User: The target is a PqqD family protein from Sphingobacterium.

Target sequence: MRTLRQDLVLRKVGDDYIMVDPGQGMVDLSKVHTLNETAAWLWENLTGKDVTVERVAGLLCERFEVTQERATSDALALIREFEVAGLFEA

Starting nanobody, numbered sequentially along the chain: QVQLVESGGGLVQAGGSLRLSCAASGSIFSYYTMGWYRQAPGKERELVAAILAYGRIKYADSVKGRFTISRDNAKNTVYLQMNSLKPEDTAVYYCNFNPSFIISGSSDEYNYWGKGTPVTVSS

Predicted starting complex, target first:
């Protein structure tokens, strides 16, 4: 089971979506991640849910005019980027 | 891999109009940020217009009210309608696509650029 970290805060600053880790303190800006609008929307719609390739691809297909194949490829990329960035619970 | 091909540039007199096109191929989706940048000789590349993931549009202040960005998702094509052109709009115009979901840090590796289309606005 893979879930988003519930201790992270997503904030909109101007046109940017910034992921803040309050446990790391506000002074370490190297730990701040900026999400694009699609990633921010996915964050909001995945919070509290099991994050699977199928669920992410389904959300992308509902929101955008994309094929299932393209949505699956992007879902894999999103999950990998979130993993590398430490956005999932351990 | 994503390939971006710009077209529609050329020579135009001040006050005229041009329509730029950027056709995208490969694994590109309409929810990603796409945009137009320009670079005049001896200057840094600057943002002109962008369509963000949810269709939000952003313009440089210098082009607001004169330029319009749009997207045709069926053709994977983004357009830049440039009206009331001025000599200071003279530049090479580049299409840009950034598929990264997390855009801080080392995003240059996933930042795709076209070859550019030159626009010259004569006085």
């Amino acid at each position: 089971m893979r879930t988003l970290r519930q201790d992270l805060v997503l904030r909109k600053v101007g046109d940017d979506y910034i992921m803040v880790d309050p446990g790391q303190g506000m002074v370490d800006l190297s730990k701040v991640h900026t999400l694009n609008e699609t990633a921010a929307w996915l964050w909001e719609n995945l919070t509290g849910k099991d994050v699977t390739v199928e669920r992410v691809a389904g959300l992308l297909c509902e929101r955008f005019e994309v094929t299932q194949e393209r949505a699956t490829s992007d879902a894999l990329a999103l999950i990998r980027e979130f993993e590398v960035a430490g956005l999932f619970e351990a | 891999q994503v390939q971006l091909v710009e077209s529609g540039g050329g020579l135009v007199q001040a006050g005229g109009s041009l329509r730029l096109s950027c056709a995208a191929s490969g694994s590109i989706f309409s929810y990603y940020t796409m945009g137009w940048y320009r670079q005049a000789p001896g200057k840094e590349r600057e943002l002109v217009a962008a369509i963000l993931a949810y269709g939000r549009i952003k313009y440089a202040d210098s082009v607001k009210g004169r330029f319009t960005i749009s997207r045709d998702n069926a053709k994977n094509t983004v357009y830049l309608q440039m009206n009331s052109l001025k000599p200071e709009d003279t530049a090479v115009y580049y299409c840009n696509f950034n598929p990264s979901f997390i855009i801080s840090g080392s995003s240059d590796e996933y930042n795709y650029w076209g070859k550019g289309t030159p626009v010259t606005v004569s006085s």

All structures and binding effects discussed here are computed, with nothing measured.

Does putting leucine in place of the binder's Tyr54 and serine in place of Ile102 improve complementarity with the target?

Expert: No, predicted binding worsens. These substitutions remove an aromatic ring from CDR2 and a hydrophobic side chain from CDR3. Neither design can be placed reliably on the target, so contacts cannot explain the drop. The starting design remains the running best.

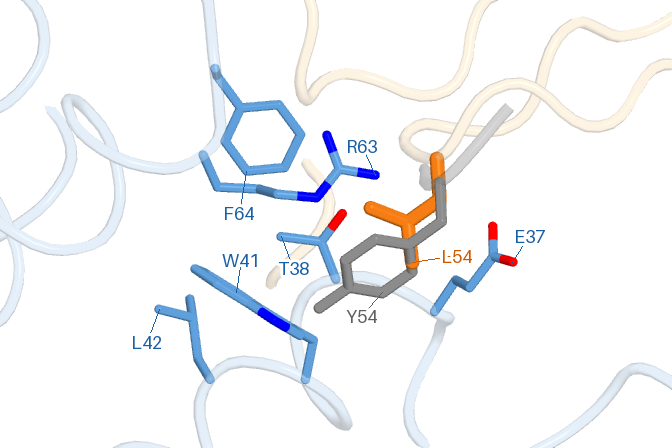
Leucine in place of Tyr54 near the target's Glu37, Thr38 and Phe64, with the old side chain gray, the new one orange and target residues blue. Here and below, any dashes link polar atoms that lie close in one sampled model; the text goes by what most predictions agree on, which may be fewer bonds.

User: Does glutamate in place of Ile28 give the target a stronger partner than the running best?

Expert: No, an equivalent one, by prediction. This adds a negative charge to CDR1, but the binding position stays uncertain, and the substitution is not kept.

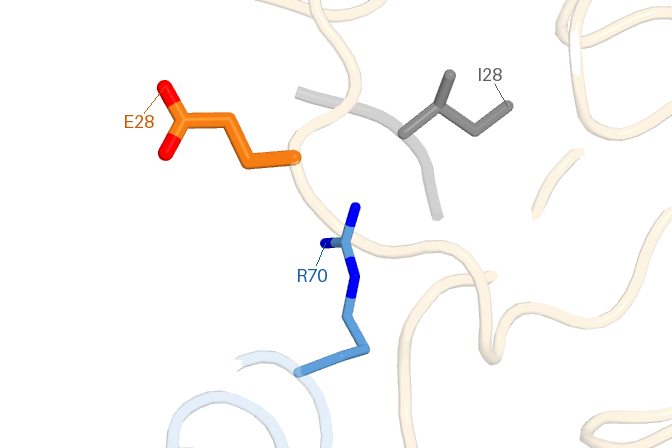
Glutamate in place of Ile28 near the target's Arg70, with the old binder laid onto the new pose.

User: If the running best acquires proline in place of Phe101 and methionine in place of Ile102, which direction would binding move?

Expert: Downward, the predictions say. CDR3 trades an aromatic ring for a backbone constraint and a branched side chain for a flexible one. Without a dependable pose, the loss cannot be traced to either.

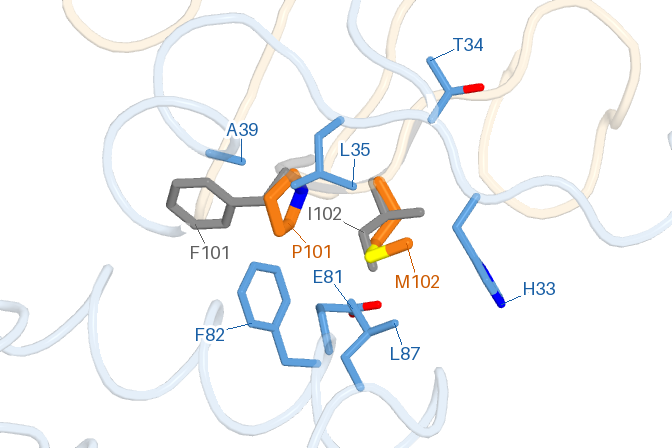
Proline in place of Phe101 and methionine in place of Ile102, with the target's Leu35, Ala39, Glu81 and Phe82.

User: Is the variant with valine in place of Phe29 predicted to be an improvement on the running best?

Expert: No, roughly equal. Shrinking this CDR1 side chain leaves the interface unresolved, and the starting design stays.

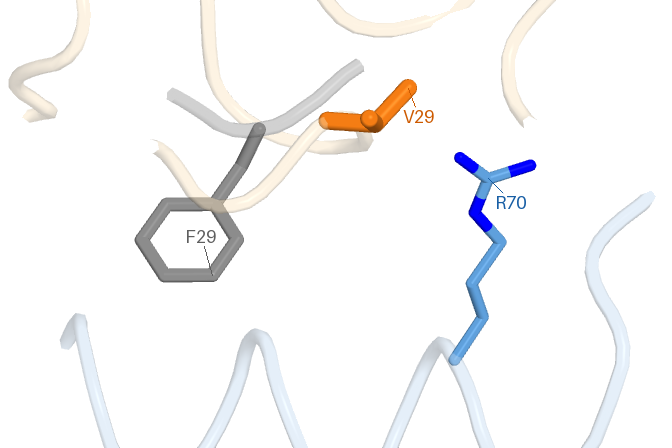
Valine in place of Phe29 near the target's Arg70, with the old binder laid onto the new pose.

User: Is binding preserved with serine in place of Ala53, tryptophan in place of Phe101 and leucine in place of Gly105?

Expert: Preserved and greatly improved, in the model, and a well-defined pose emerges. In CDR2, Ser53 hydrogen-bonds to the target's Thr38. In CDR3, Trp101 nestles among the target's Thr38, Ala39, Leu42, Leu60, Asp74, Ala77, Leu78 and Glu81. Its side chain hydrogen-bonds to the backbone of Asp74, while its own backbone bonds to the target's Asn36 and Glu81. Leu105 also rests against Glu81.

A large ring system with a hydrogen-bond donor plausibly suits this mostly hydrophobic pocket, though this variant cannot apportion the credit. All three substitutions enter the running best.

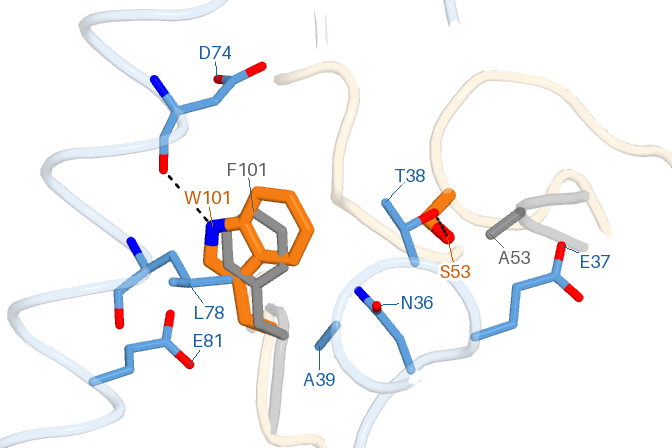
Tryptophan in place of Phe101 and serine in place of Ala53, with the target's Asn36, Thr38, Asp74, Leu78 and Glu81.

User: Weaker or stronger: the binder with threonine in place of Ser104?

Expert: Neither, as predicted. Both side chains at this CDR3 position touch the target's His33 and hydrogen-bond to it and to the backbone of Thr34. Threonine keeps the hydroxyl and adds a methyl, but its extra contact with Thr34 brings no evident benefit. Ser104 stays.

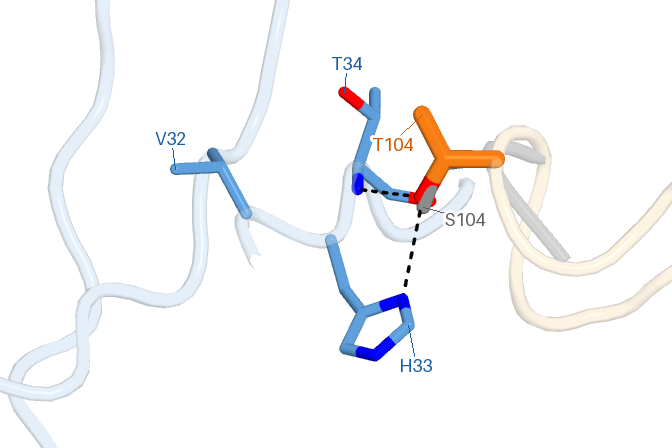
Threonine in place of Ser104 beside the target's Val32, His33 and Thr34.

User: Is complementarity improved by lysine in place of the binder's Ser30, asparagine in place of Leu52 and valine in place of Ile102?

Expert: No, predicted binding worsens sharply, and the pose becomes uncertain. In the running best, Ser30 grazes the target's Arg70 and Asp74, Leu52 brushes its Glu37, and Ile102 lies against its His33, Glu81 and Phe82. A positive charge near Arg70 or the lost hydrophobic bulk could be responsible, but the effects cannot be separated.

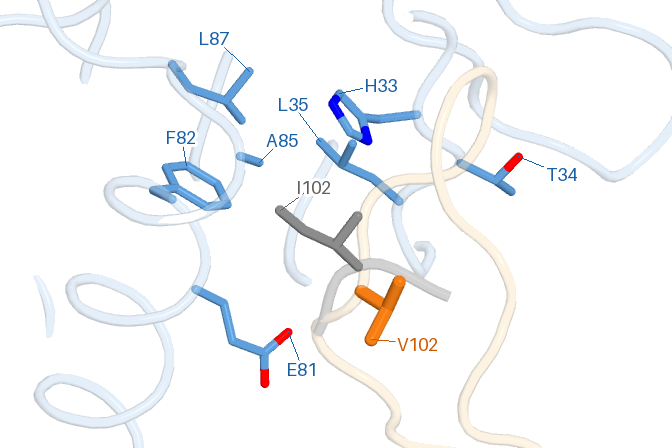
Valine in place of Ile102 near the target's His33, Glu81 and Phe82, with the variant laid onto the earlier design's pose.

User: Does threonine in place of Leu52 give the target a stronger partner?

Expert: No, a much weaker one is predicted, even though Thr52 forms a hydrogen bond to the target's Glu37, which leucine only skims. Nearby contacts rearrange. The binder's Tyr31 loses the target's Asn36 and Ala77 and moves to Thr38, while the binder's Tyr54 loses Thr38 and its Ser30 meets the target's Phe64. Leucine may help hold CDR1 and CDR2 in position, so it stays.

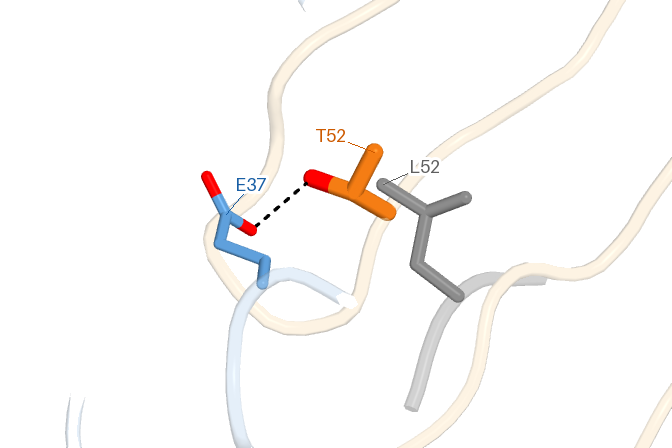
Threonine in place of Leu52 beside the target's Glu37.

User: If the running best acquires leucine in place of Ile102, which way would binding move?

Expert: Upward, according to the prediction. Leu102 keeps the contacts with the target's Glu81 and Phe82, including the bond from its own backbone to Glu81, and exchanges His33 for Leu35 and Leu87. Leucine branches farther from the backbone, which probably fits this hydrophobic patch better. The binder's Leu105 also gains the target's Val32, while Ile103 loses some contact with the target's Thr34 and Asn36. Leu102 is carried forward.

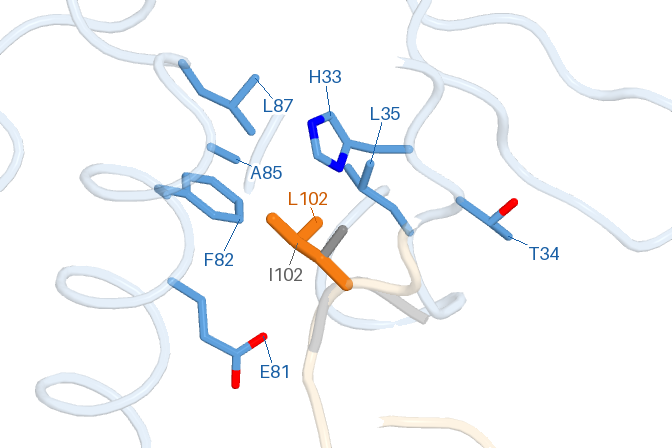
Leucine in place of Ile102 among the target's His33, Leu35, Phe82 and Leu87.

User: Is the variant with phenylalanine in place of Tyr31, proline in place of Ser53 and asparagine in place of Ile103 predicted to be an improvement?

Expert: No, a large step backward. The binder's Tyr31 bonds through its backbone to the target's Asn36 and leans on Asp74 and Ala77, whereas Phe31 touches only Arg70 and Asp74. Pro53 has no hydroxyl and loses serine's hydrogen bonds to the target's Thr38. Asn103 retains the backbone pairing with the target's Thr34. The missing hydrogen bonds may contribute, but no single substitution can be blamed.

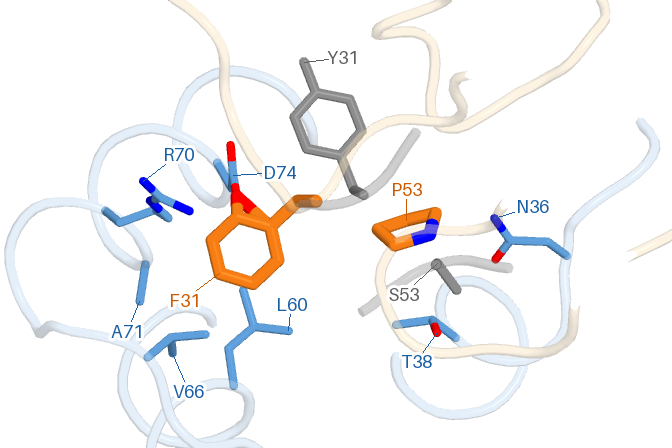
Phenylalanine in place of Tyr31 and proline in place of Ser53, with the target's Asn36, Thr38, Arg70 and Asp74.

User: Is binding preserved with leucine in place of Ser53, phenylalanine in place of Trp101 and isoleucine in place of Leu102?

Expert: No, it is heavily reduced in the model. Leu53 touches the target's Thr38 but cannot hydrogen-bond to it as serine does. Phe101 falls short of the target's Leu42 and Leu60 and lacks the bond to the Asp74 backbone. Ile102 trades the target's Leu87 for His33. Any of these could matter, and none is kept.

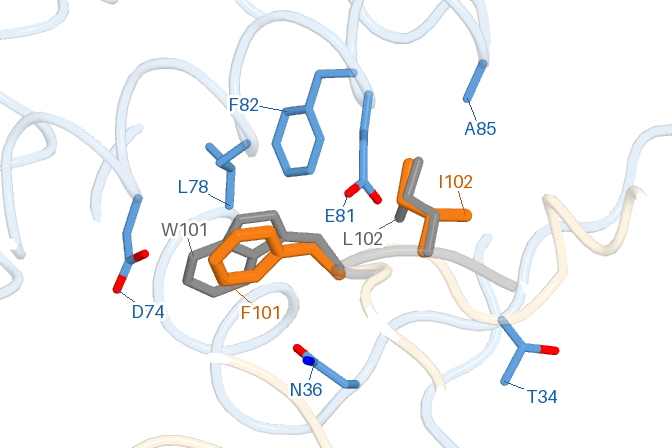
Phenylalanine in place of Trp101 and isoleucine in place of Leu102, with the target's Asp74, Leu78, Glu81 and Phe82.

User: Weaker or stronger: the binder with valine in place of Trp101?

Expert: Far weaker, by prediction, and the binder no longer has a reliable placement. Valine is hydrophobic, but probably much too small for the pocket lined by the target's Ala39, Leu42, Leu60 and Leu78. Its side chain also offers no hydrogen bond. Trp101 stays.

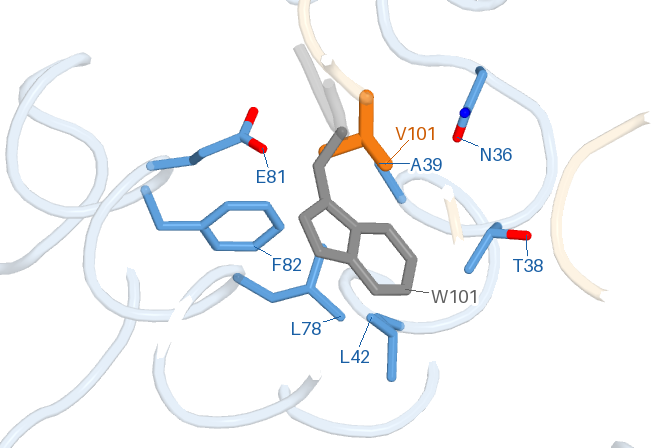
Valine in place of Trp101, with the target's Ala39, Leu42, Leu78 and Glu81.

User: Does combining tyrosine in place of Phe29 with threonine in place of Ser104 improve complementarity?

Expert: Yes, predicted binding improves. The binder's Phe29 grazes the target's Arg70, and Tyr29 also reaches Asp74, though lightly. In the current background, Ser104 hydrogen-bonds to the backbone of the target's Ser30. Thr104 instead rests against that residue and His33, and hydrogen-bonds to His33. Threonine alone is neutral in the earlier background, so the gain could come from tyrosine, the pairing or the changed surroundings. Both join the running best.

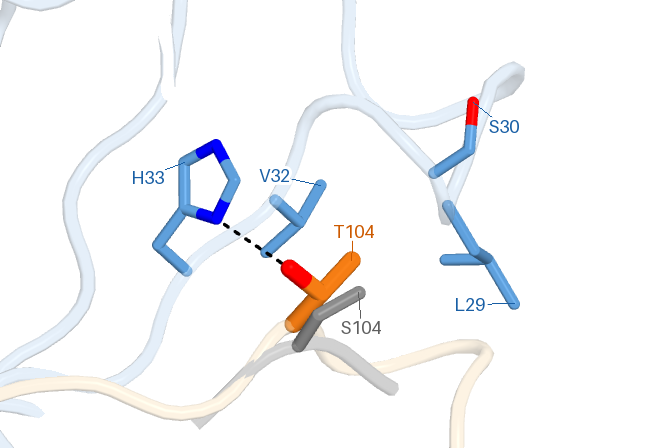
Threonine in place of Ser104 beside the target's Leu29, Ser30, Val32 and His33.

User: Does the target get a stronger partner with glutamine in place of the binder's Ser30, isoleucine in place of Trp101 and threonine in place of Ile103?

Expert: No, a far weaker one is expected, with no dependable pose. In the running best, Ser30 barely reaches the target's Arg70 and Asp74, Trp101 fills the pocket, and Ile103 pairs its backbone with the target's Thr34. Given the valine result, losing tryptophan is a likely cause, though the other substitutions may contribute.

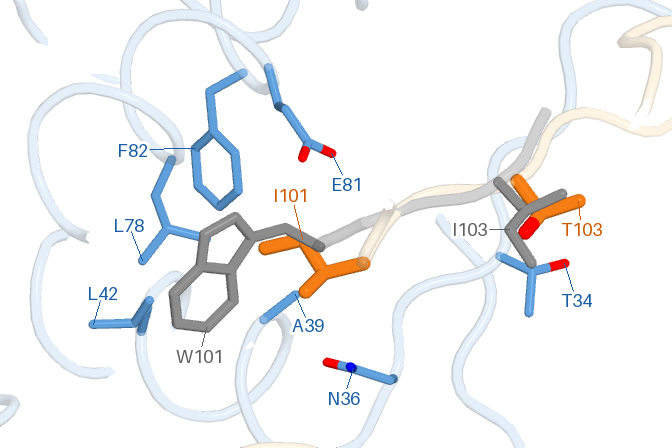
Isoleucine in place of Trp101 and threonine in place of Ile103, with the target's Thr34, Asn36, Leu42 and Leu78.

User: If the running best acquires isoleucine in place of Leu102, which direction would binding move?

Expert: Downward, in the prediction. Leu102 here touches the target's His33, Leu35, Glu81, Phe82 and Ala85, and isoleucine loses Leu35 and Ala85. The binder's Thr104 also lets go of the target's Ser30 and His33. Since these side chains are isomers, shape appears to be the deciding factor. Leucine stays.

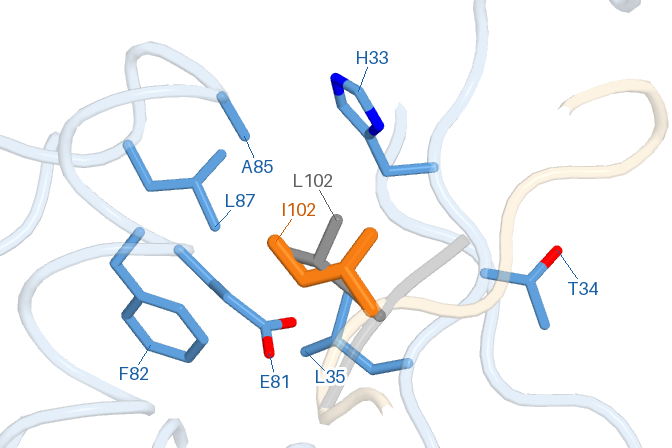
Isoleucine in place of Leu102 among the target's His33, Leu35, Phe82 and Ala85.

User: Is the variant with only phenylalanine in place of Tyr31 predicted to be an improvement?

Expert: No, a major step backward. Phe31 keeps the backbone bond to the target's Asn36 and the contacts with Asp74 and Ala77. Farther away, the binder's Ser106 loses a hydrogen bond to the backbone of the target's Ser30. Tyrosine's hydroxyl seems to matter, but these contacts do not explain so large a drop.

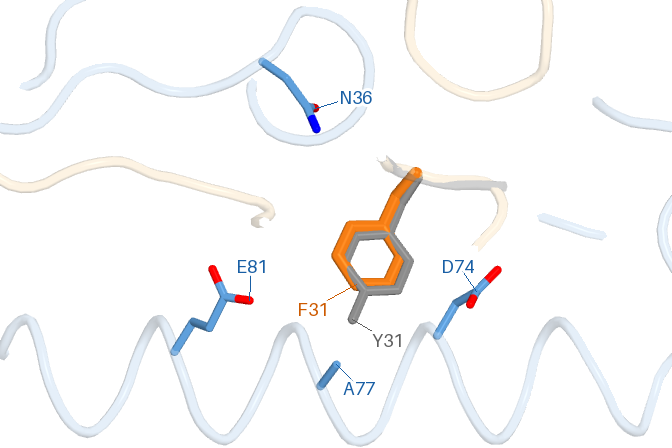
Phenylalanine in place of Tyr31, with the target's Asn36, Asp74, Ala77 and Glu81.

User: Is binding preserved with only phenylalanine in place of Trp101?

Expert: No, predicted binding is greatly reduced. Phe101 keeps its backbone bonds to the target's Asn36 and Glu81, but loses Thr38, Leu42, Leu60 and the hydrogen bond to the Asp74 backbone. Nearby, the binder's Leu102 exchanges the target's His33 and Ala85 for Leu87, and Thr104 loses its bond to His33. An aromatic ring alone seems insufficient, and the pocket probably favors both the reach and the ring NH of tryptophan.

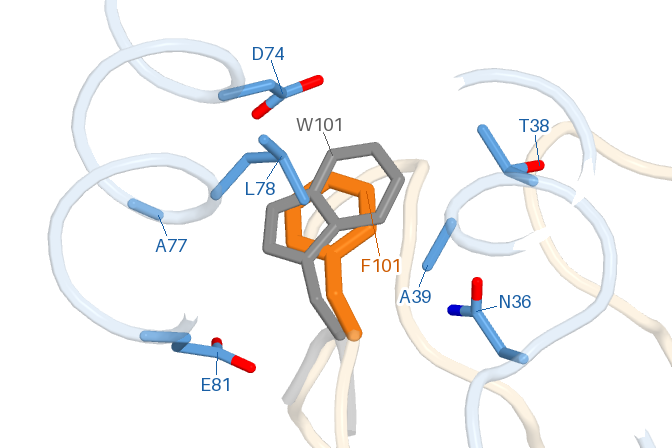
Phenylalanine in place of Trp101, with the target's Thr38, Ala39, Asp74 and Leu78.

User: Weaker or stronger: the binder with asparagine in place of Ser53?

Expert: Much weaker, as modelled. Like serine, Asn53 hydrogen-bonds to the side chain and backbone of the target's Thr38, and it also touches Asn36. However, the binder's Leu52 loses the target's Glu37, and its Ser106 loses the target's Leu29. The larger side chain may nudge the binder out of place, although these changes only partly explain the drop. Ser53 stays.

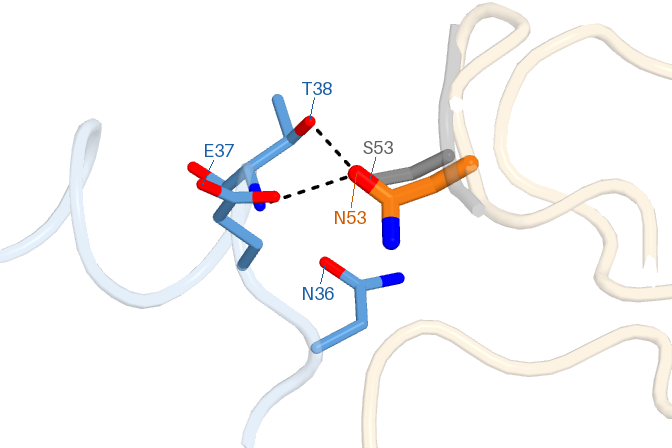
Asparagine in place of Ser53 beside the target's Asn36, Glu37 and Thr38.

User: Is complementarity improved by glutamate in place of Tyr29, serine in place of Tyr54 and lysine in place of the binder's Ser100?

Expert: No, predicted binding worsens greatly, and the pose shifts. Tyr54 covers the target's Thr38, Leu60, Phe64 and Val66 and hydrogen-bonds to Asp74, whereas Ser54 only brushes Glu37. Glu29 lies against the target's Val66 instead of Arg70 and Asp74, and Lys100 keeps the backbone bond to the target's Asn36. The binder's Tyr31 leaves Asn36 and Ala77 for the patch Tyr54 vacates. That suggests the missing ring matters, though its effect is not isolated.

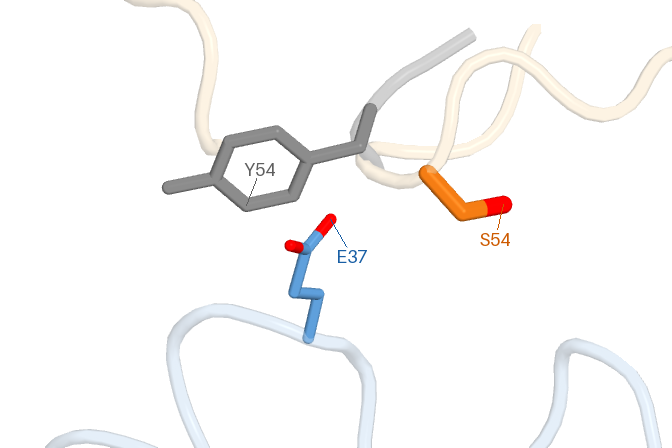
Serine in place of Tyr54 near the target's Glu37, with the old binder laid onto the new pose.

User: Which design is best overall, and what does this target want from a binder?

Expert: The best carries Tyr29, Ser53, Trp101, Leu102, Thr104 and Leu105. It has a confidently modelled interface and is predicted to bind far better than the starting design.

Final sequence: QVQLVESGGGLVQAGGSLRLSCAASGSIYSYYTMGWYRQAPGKERELVAAILSYGRIKYADSVKGRFTISRDNAKNTVYLQMNSLKPEDTAVYYCNFNPSWLITLSSDEYNYWGKGTPVTVSS

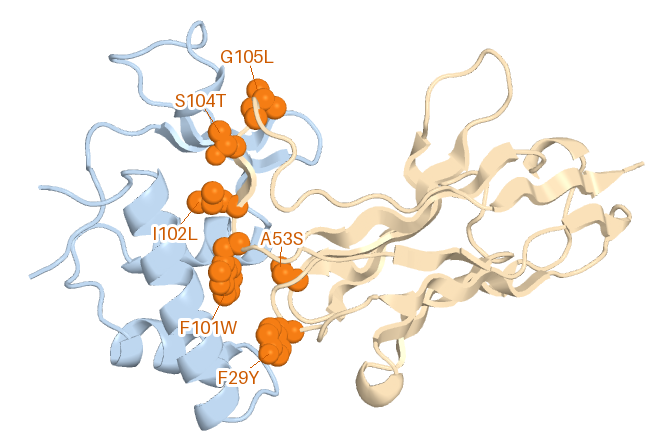
The whole final complex, with the target pale blue, the binder pale orange and side chains that differ from the start as orange spheres.

The predictions favor tryptophan at binder position 101, filling the pocket around the target's Leu42, Leu60 and Leu78 and hydrogen-bonding to the Asp74 backbone. Beside it, they favor leucine at 102 against the target's Leu35 and Phe82. The binder's Trp101, Ile103 and Leu105 pair their backbones with the target's Asn36, Thr34 and Val32, while Thr104 offers a hydroxyl to the target's His33.

In the other loops, they favor a small hydroxyl side chain at 53 facing the target's Thr38, leucine at 52 and tyrosine at 31. The binder's Tyr54 covers the patch around the target's Phe64, and its Arg56 and Lys58 form salt bridges with the target's Glu37 and Asp15, though none of these is tested alone.

The predictions argue against smaller side chains at 101, isoleucine at 102, added bulk at 53, removing the hydroxyl at 31, and giving up leucine at 52 for the sake of a new hydrogen bond.